# Fitting a nanobody to a nucleotidyltransferase domain

A phenylalanine closes the target's chain, capping a short tail that runs out from a strand at the binding site. The target is a nucleotidyltransferase domain-containing protein from an Anaerolineae bacterium, and the binder is a nanobody. All structures and outcomes here are computed, with no experiment behind them.

Target: MADSTPIAMLPLTEELLKEIRKRVVNAFAPERVILFGSYAESRPTADSDLDLLVVTERPVSREERLQRMQGLFRDMPLPIQVITISRQEFEETRDVIGGIAYPAAKYGRVIYEKPF

Starting nanobody: QVQLVESGGGSVQAGGSLRLSCAASGNLSGFTKMGWFRQGPGKEREGVASILILDGDTYYTDSVKGRFTISQDNAKNTIYLQMNSLKPEDTAMYFCAGNLPSGRTRSGVGTWAYWGRGTQVTVSS

Folding the sequences together gives this model.
Amino acid sequence: MADSTPIAMLPLTEELLKEIRKRVVNAFAPERVILFGSYAESRPTADSDLDLLVVTERPVSREERLQRMQGLFRDMPLPIQVITISRQEFEETRDVIGGIAYPAAKYGRVIYEKPF
Amino acid sequence: QVQLVESGGGSVQAGGSLRLSCAASGNLSGFTKMGWFRQGPGKEREGVASILILDGDTYYTDSVKGRFTISQDNAKNTIYLQMNSLKPEDTAMYFCAGNLPSGRTRSGVGTWAYWGRGTQVTVSS
Repeated sequence: MADSTPIAMLPLTEELLKEIRKRVVNAFAPERVILFGSYAESRPTADSDLDLLVVTERPVSREERLQRMQGLFRDMPLPIQVITISRQEFEETRDVIGGIAYPAAKYGRVIYEKPF
Repeated sequence: QVQLVESGGGSVQAGGSLRLSCAASGNLSGFTKMGWFRQGPGKEREGVASILILDGDTYYTDSVKGRFTISQDNAKNTIYLQMNSLKPEDTAMYFCAGNLPSGRTRSGVGTWAYWGRGTQVTVSS
């Protein structure tokens, strides 16, 4: 078993995070963007994605999300996962253990809020 | 509990300038955003300017772009609103506001968890 790869994790610099935020905001016009998962909890591994919960005013269909995601992060140095959720579902599920929004609301880092 | 205290309001003639300050009793780093709202006589409270605390990005409502500037001084836990080229329609009670990560995701005034008591700005023609 000579194929043990050392853990190599790309640093999430402030500049990289700012660029990711800018692209997500331009693509989705969100009310809030929350970084969650292993990067938000300071425990990423080499296999970790950057996980973003993107809260929008109204629901975004899977087809619409894929269209907006097309090429959005092609040049980024790490995999980025985007989950979209409506404002209503976010507020309904943020305090429910097992709810879709619970991990992001409980353990996430808010990286964007709509300014008004 | 965090408190927000505005200062710097007053009366000025059209074309004049005022600088509002909002001091927070705790660290600004606890907010996701801070901003200024205003409410004129008989009107709903409306957003004026906001700043994302993490990286300092600023946003303005269209009617004040180019005339008003929001800024932060983290050492003093204070945000400012520099208001230039004031117009009579800028007359309003001005409120400082801040939001937290636990704050709700509603549009407008409903998303802001903390509010100051306000400071009056009156612009005479």

Numbering runs sequentially along each chain, without an antibody scheme. Mutations are always in the binder, and each variant is built on and compared with the incumbent, the best design so far.

## 1. K33H/S50L/D55Q

Binder K33 in CDR1 lies against target E113 and hydrogen-bonds to the K114 backbone. In CDR2, S50 bonds to target P115's backbone and touches F116, while D55 forms a salt bridge with target R21. After these mutations, does binding go down?

Prediction: Yes, it goes down, and the incumbent stays. No reliable pose emerges. Losing several polar anchors together may be responsible.

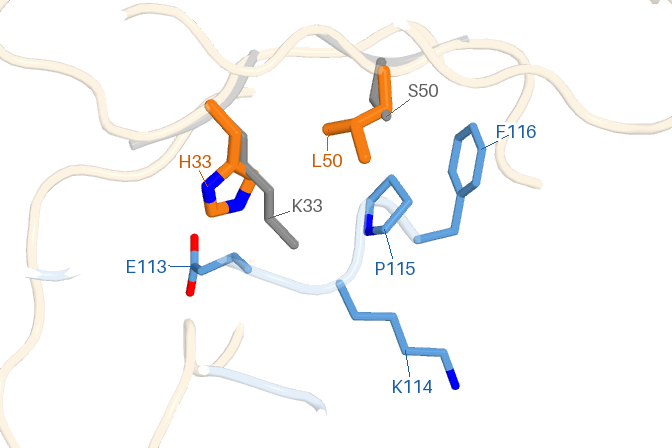
S50L and K33H laid onto the earlier pose near target E113 to F116, with old side chains gray, new ones orange and target residues blue. In every panel, a dashed line is a polar contact in that particular model; the text follows the consensus of the predictions, so the two can differ.

## 2. K33R

Here only the lysine beside target E113 and K114 changes. What does K33R do to binding?

Prediction: It impairs binding and is dropped. Arginine keeps the positive charge, but without a dependable pose there are no contacts to explain the loss.

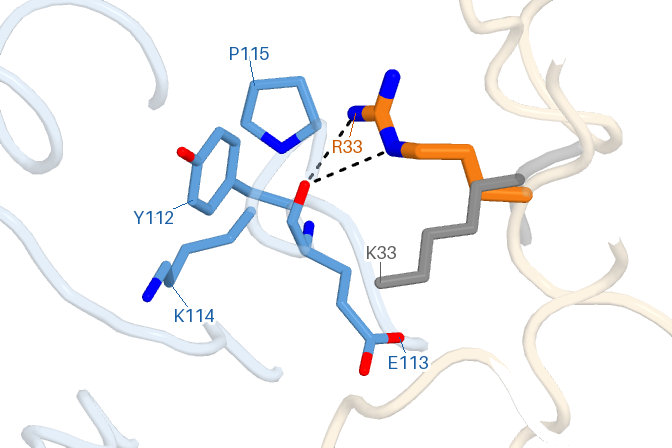
K33R near target Y112, E113, K114 and P115.

## 3. T105R

Binder T105 in CDR3 rests on target R32 and F90 and hydrogen-bonds to E91. Is T105R an upgrade?

Prediction: No, more of a sidegrade, so the incumbent stays. The arginine finds no lasting partner, and the pose shifts. CDR3 loses backbone bonds to target R32 and R94, perhaps offset by binder F37 meeting target F116 and binder V109 meeting target E31 and R32.

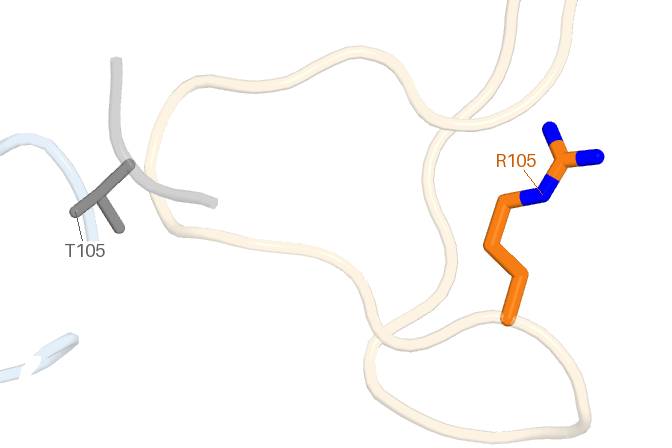
T105R, with the old binder laid onto the new pose and no target residue close enough to draw.

## 4. F31Y/G103A/V109I

Binder F31 in CDR1 and V109 in CDR3 make no steady contact, while G103's backbone bonds to target R32 and R94. Does binding fall with these mutations?

Prediction: No, it rises instead, giving a new incumbent. Y31 stays unengaged, A103 keeps the bond to target R94 and touches A105, and I109 packs against target E31, R32 and R87. Slightly larger nonpolar side chains plausibly fill space, though no mutation can be credited alone.

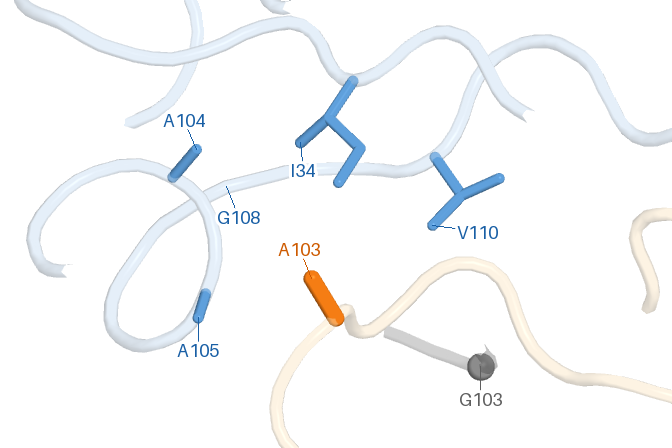
G103A near target A104, A105 and G108, with the old binder laid onto the new pose.

## 5. P101A

Binder P101 in CDR3 now shares a backbone hydrogen bond with target V110. How does P101A affect binding?

Prediction: It greatly enhances binding and is carried forward. The bond survives, and binder A103 gains contact with target G108. Removing proline's ring may let the loop settle more comfortably against the strand.

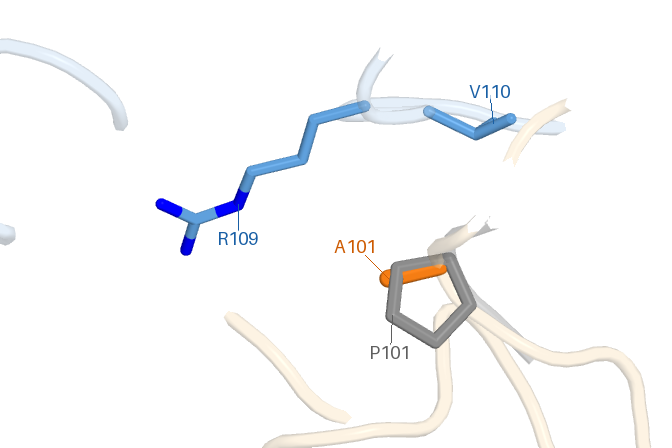
P101A beside target R109 and V110.

## 6. L54W/R106S/G108P

Binder L54 in CDR2 touches target I111. In CDR3, R106 forms a salt bridge with target D95 but crowds the like-charged R94, and G108 has no steady partner. Is this variant an upgrade?

Prediction: No, it is a sidegrade and is set aside. S106 hydrogen-bonds to target R32 and R94, and I109's backbone bonds to target E91, while W54 and P108 only graze the surface. Losing L54's packing and A103's bond to target R94 may cancel the gains.

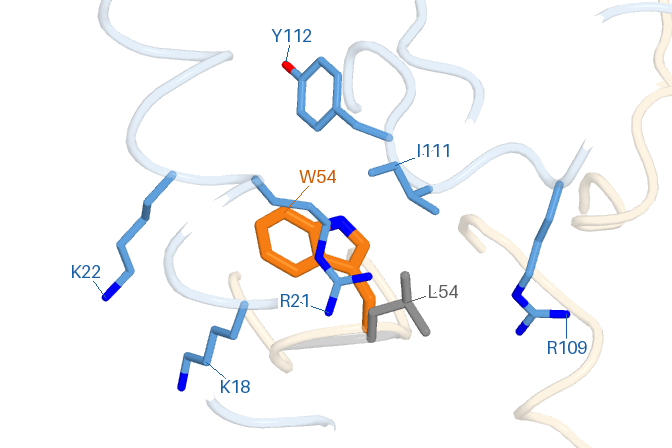
L54W near target K18, R21 and I111.

## 7. D55S/Y59S/R104K

In CDR2, D55 contacts target K18 and pairs with R21, and Y59 rests on target P115. Binder R104 in CDR3 bonds to the backbone of target A105 and K106. Does binding go down?

Prediction: Yes, sharply, and the incumbent stays. S59 still reaches the target's tail, but S55 cannot form the salt bridge and K104 keeps only the bond to target A105. These lost polar links are likely costs.

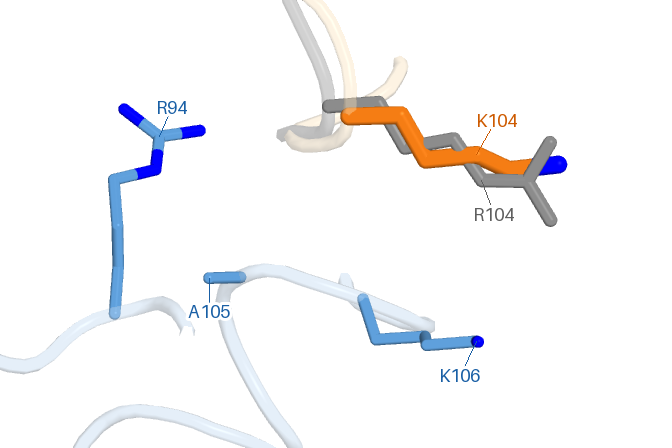
R104K near target R94, A105 and K106.

## 8. S50R/T111P/W112L

Binder S50 sits against target P115 and F116, which W112 in CDR3 also brushes. Binder T111 has no steady contact. What do these mutations do to binding?

Prediction: They severely impair it and are dropped. R50 retains the bond to target P115's backbone, while P111 and L112 make no lasting contact. The modest contact changes explain little, though proline and the missing tryptophan might disturb CDR3's shape.

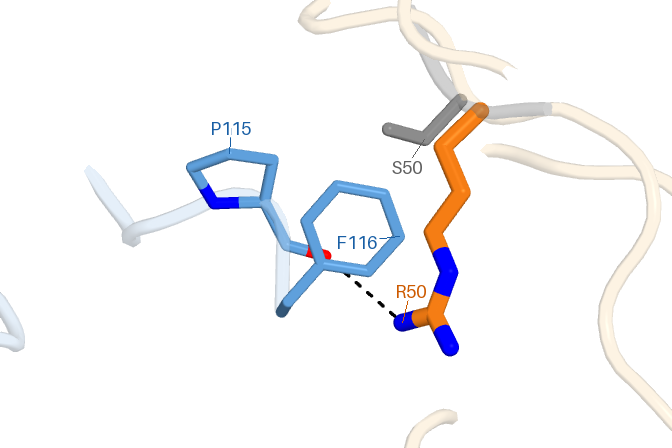
S50R beside target P115 and F116.

## 9. K33Q/A101L/R104K

Binder K33 contacts target E113, K114 and P115, A101 bonds to target V110, and R104 holds target A105 and K106. Is this combination an upgrade?

Prediction: No, a large downgrade, so the incumbent stays. The pose shifts. Q33 bonds to target E113, L101 to R94 and K104 to D95, but the backbone links to target V110, A105, K114 and P115 disappear. The new partners apparently cannot replace them.

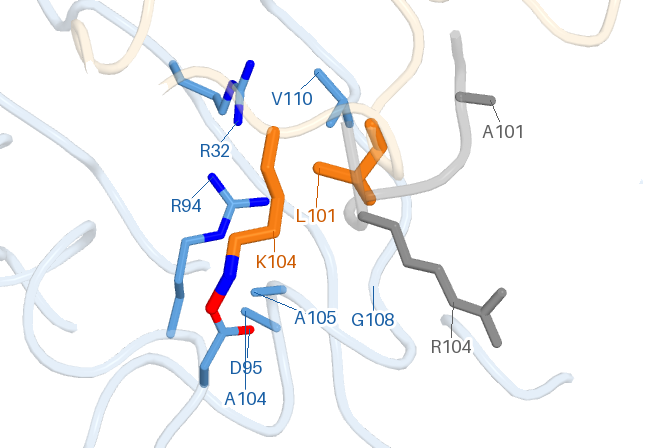
A101L and R104K near target R94, D95 and V110, with the old binder laid onto the new pose.

## 10. S102D/R106S/G108P

In CDR3, S102 grazes target G108 and V110, R106 sits by target R94 and D95, and binder G108 remains unengaged. Does binding drop after these mutations?

Prediction: No, it goes up, and this variant becomes the incumbent. S106 again bonds to target R32 and R94, and I109 to target E91, while D102 and P108 make only glancing contact. Less positive charge probably suits this arginine-rich patch. Variant 6 shares R106S/G108P, so the difference could come from adding D102, keeping L54, or both.

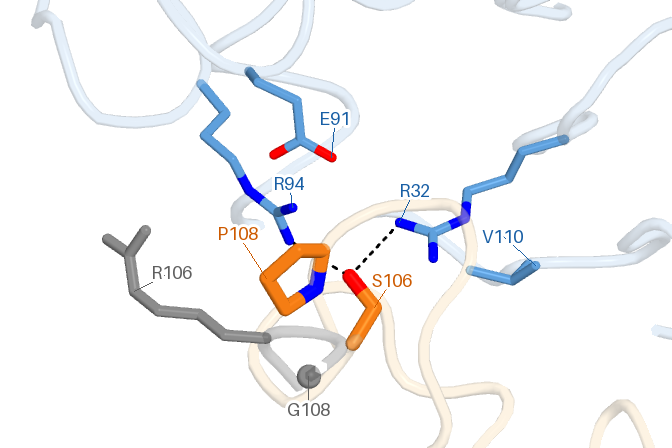
R106S and G108P near target R32, E91 and R94, with the old binder laid onto the new pose.

## 11. L54M/N99S/P108G

Binder L54 now leans on target R21. In CDR3, N99 hydrogen-bonds to target E113, and P108 skims target R32, E91 and R94. What happens to binding?

Prediction: It is impaired, and the incumbent stays. M54 reaches target L17 and I111, but the shorter S99 and binder T32 both lose their bonds to target E113. That loss, or a floppier loop with glycine, may outweigh the new packing.

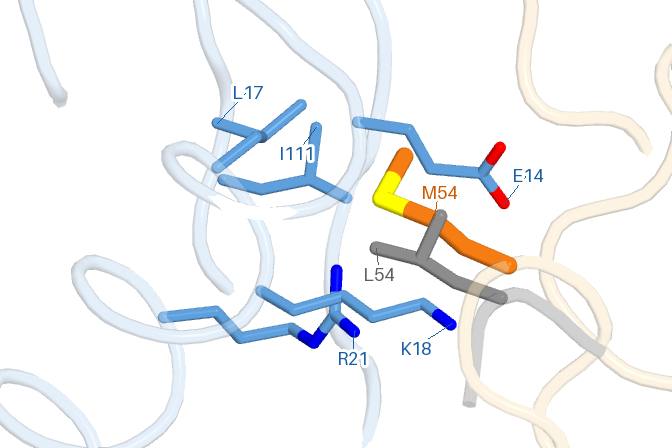
L54M near target L17, R21 and I111.

## 12. S50F/D55W/N99D

Binder S50 bonds to target P115, D55 to R21, and N99 to E113. Is this variant an upgrade?

Prediction: No, a steep downgrade, and it is discarded. No credible pose is found. Plausibly, phenylalanine crowds the tail, tryptophan forfeits the salt bridge, and aspartate repels target E113.

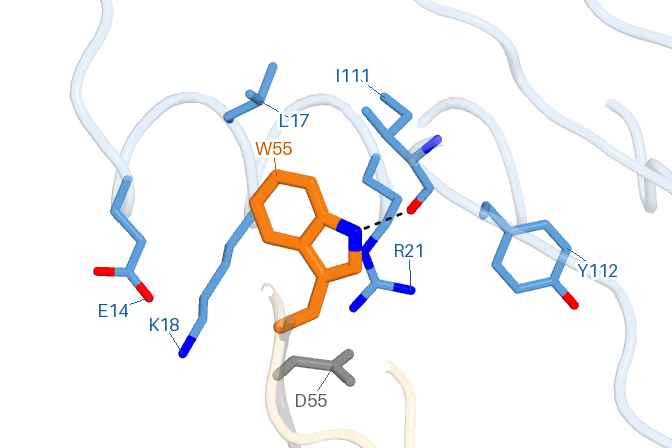
D55W near target K18, R21 and I111.

## 13. D55E/S106D/I109Y

Binder D55 contacts target K18 and R21, and S106 bonds to target R32 and R94. I109 nestles among target E31, R32, V55, R87 and F90. Does binding go down?

Prediction: Yes, by a lot, and the incumbent stays. E55 keeps the salt bridge, but D106 hardly reaches target R94 despite its complementary charge. Y109 bonds to target E31 yet loses R32, V55 and F90. Fit seems to matter more here than added polarity.

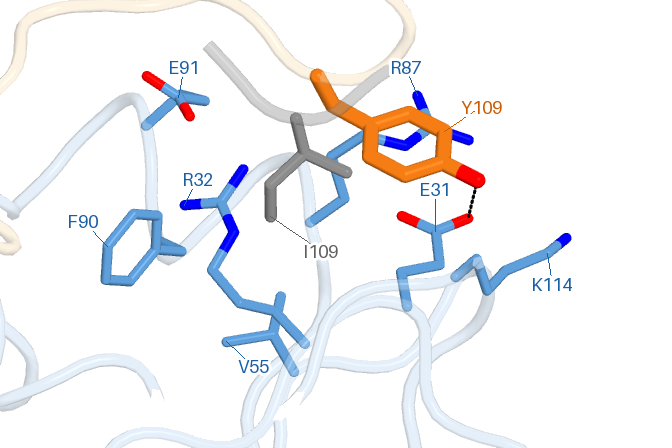
I109Y among target E31, R32, V55, R87 and F90.

## 14. K33F/L52I/P108A

Binder K33 bonds to target K114's backbone, L52 in CDR2 packs against target Y112 and P115, and P108 lies lightly near target E91. What do these mutations do to binding?

Prediction: They strongly impair it and are dropped. A108 sits much like proline, but F33 cannot donate lysine's hydrogen bond. Binder positions 33, 50 and 52 all lose target P115, suggesting a looser hold on the tail.

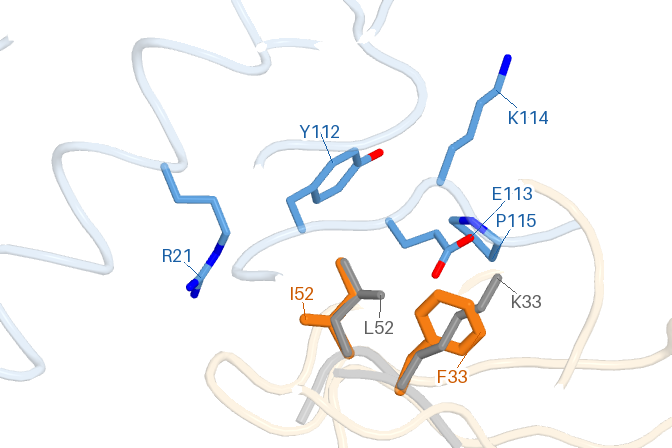
K33F and L52I near target Y112, E113, K114 and P115.

## 15. D55Y/L100W/S106F

Binder D55 pairs with target R21, L100 in CDR3 brushes target V110, and S106 bonds to target R32 and R94. Are these aromatics an upgrade?

Prediction: No, a major downgrade, so the incumbent stays. Y55 bonds to target K18's backbone, F106 packs against target I34 and V110, and W100 finds no steady partner. The added bulk seems a poor trade for the salt bridge and serine's side-chain bonds.

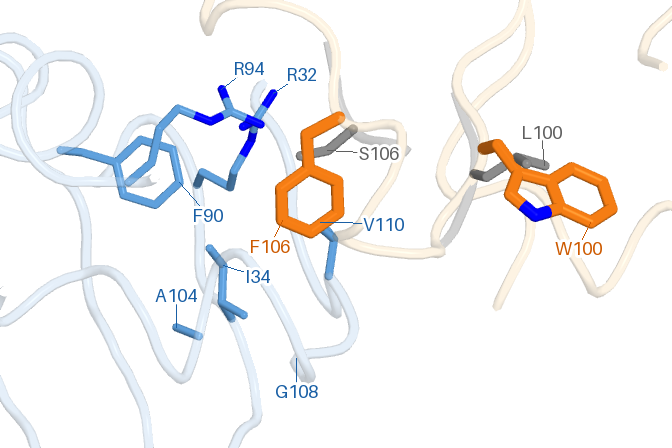
S106F and L100W near target R32, I34, R94 and V110.

## 16. T32S/K33R/D55S

In CDR1, T32 touches target V110 and bonds to E113, beside K33 on the tail. Binder D55 holds target R21. Does binding decline?

Prediction: Yes, it declines, and the incumbent stays. S32 keeps its hydrogen bond and R33 gains a salt bridge to target E113, but S55 only skims target K18 and R21. Losing the acid is a likely cause.

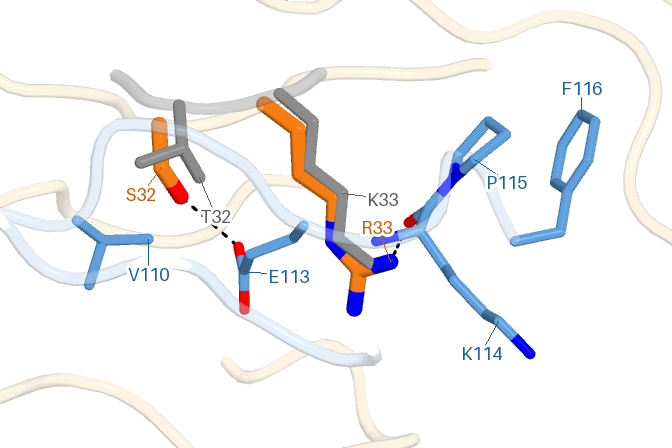
K33R and T32S near target V110, E113 and K114.

## 17. L54F/D55A/A101R

Binder L54 and D55 both contact target R21, while A101 bonds to target V110. How does binding respond?

Prediction: It is impaired, and the variant is dropped. F54 spreads over target E14, L17 and K18, and R101 adds a bond to target V110's backbone. A55 gives up the salt bridge, which these gains apparently cannot repay.

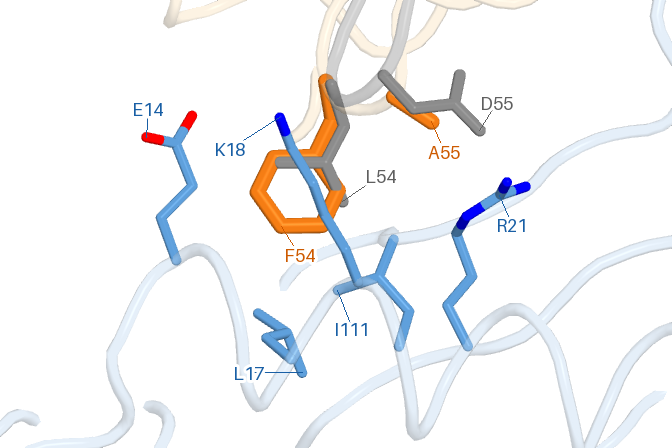
L54F and D55A near target E14, L17, K18 and R21.

## 18. K33R

In the current incumbent, K33 touches target E113 and P115 and bonds to the K114 backbone. Is K33R an upgrade here?

Prediction: No, more of a sidegrade, so lysine stays. Arginine keeps the backbone bond and forms a salt bridge with target E113, but leaves P115. Its cost in variant 2 thus appears to depend on the surrounding design, and variant 16's loss points toward T32S or D55S.

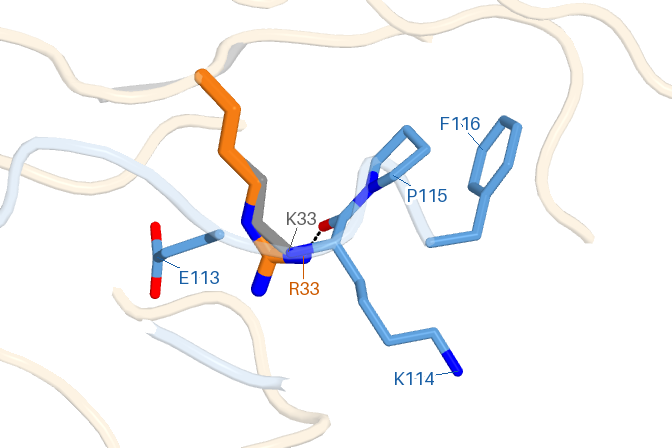
K33R beside target E113, K114, P115 and F116.

## What this target wants

The best design is variant 10, which carries F31Y/P101A/S102D/G103A/R106S/G108P/V109I and is predicted to bind far better than the start, with a confidently modelled interface.

Final nanobody: QVQLVESGGGSVQAGGSLRLSCAASGNLSGYTKMGWFRQGPGKEREGVASILILDGDTYYTDSVKGRFTISQDNAKNTIYLQMNSLKPEDTAMYFCAGNLADARTSSPIGTWAYWGRGTQVTVSS

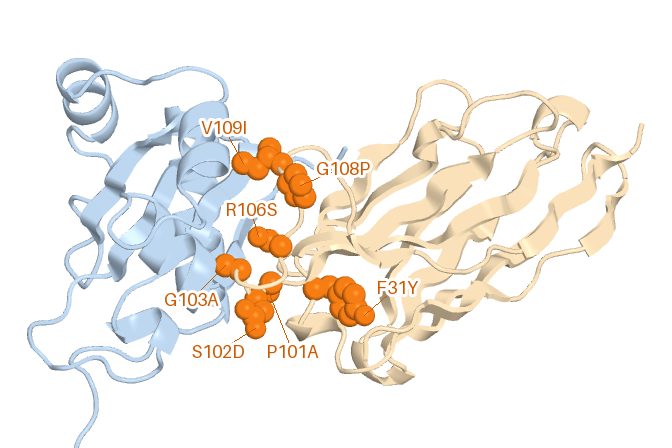
The final complex, with the target pale blue, the binder pale orange and side chains that differ from the start as orange spheres.

At the target's tail, the predictions favor polar T32 and N99 around target E113, with lysine or, in the final design, arginine at binder position 33. Small S50 and the packing of L52 and Y59 suit target P115 and its neighbors. Facing target K18 and R21, they favor aspartate at 55.

In CDR3, they favor alanine over proline at 101, the only gain traced to a single mutation. A103 and R104 supply backbone bonds to target G108 and A105. Small, polar S106 suits target R32 and R94, and branched, nonpolar I109 fits against target V55 and F90.

The predictions argue against bulk at 50, aromatics at 106 or 109, neutral residues at 33, and replacing D55 or N99. These warnings come from combined mutations, so they apply less certainly to any one position.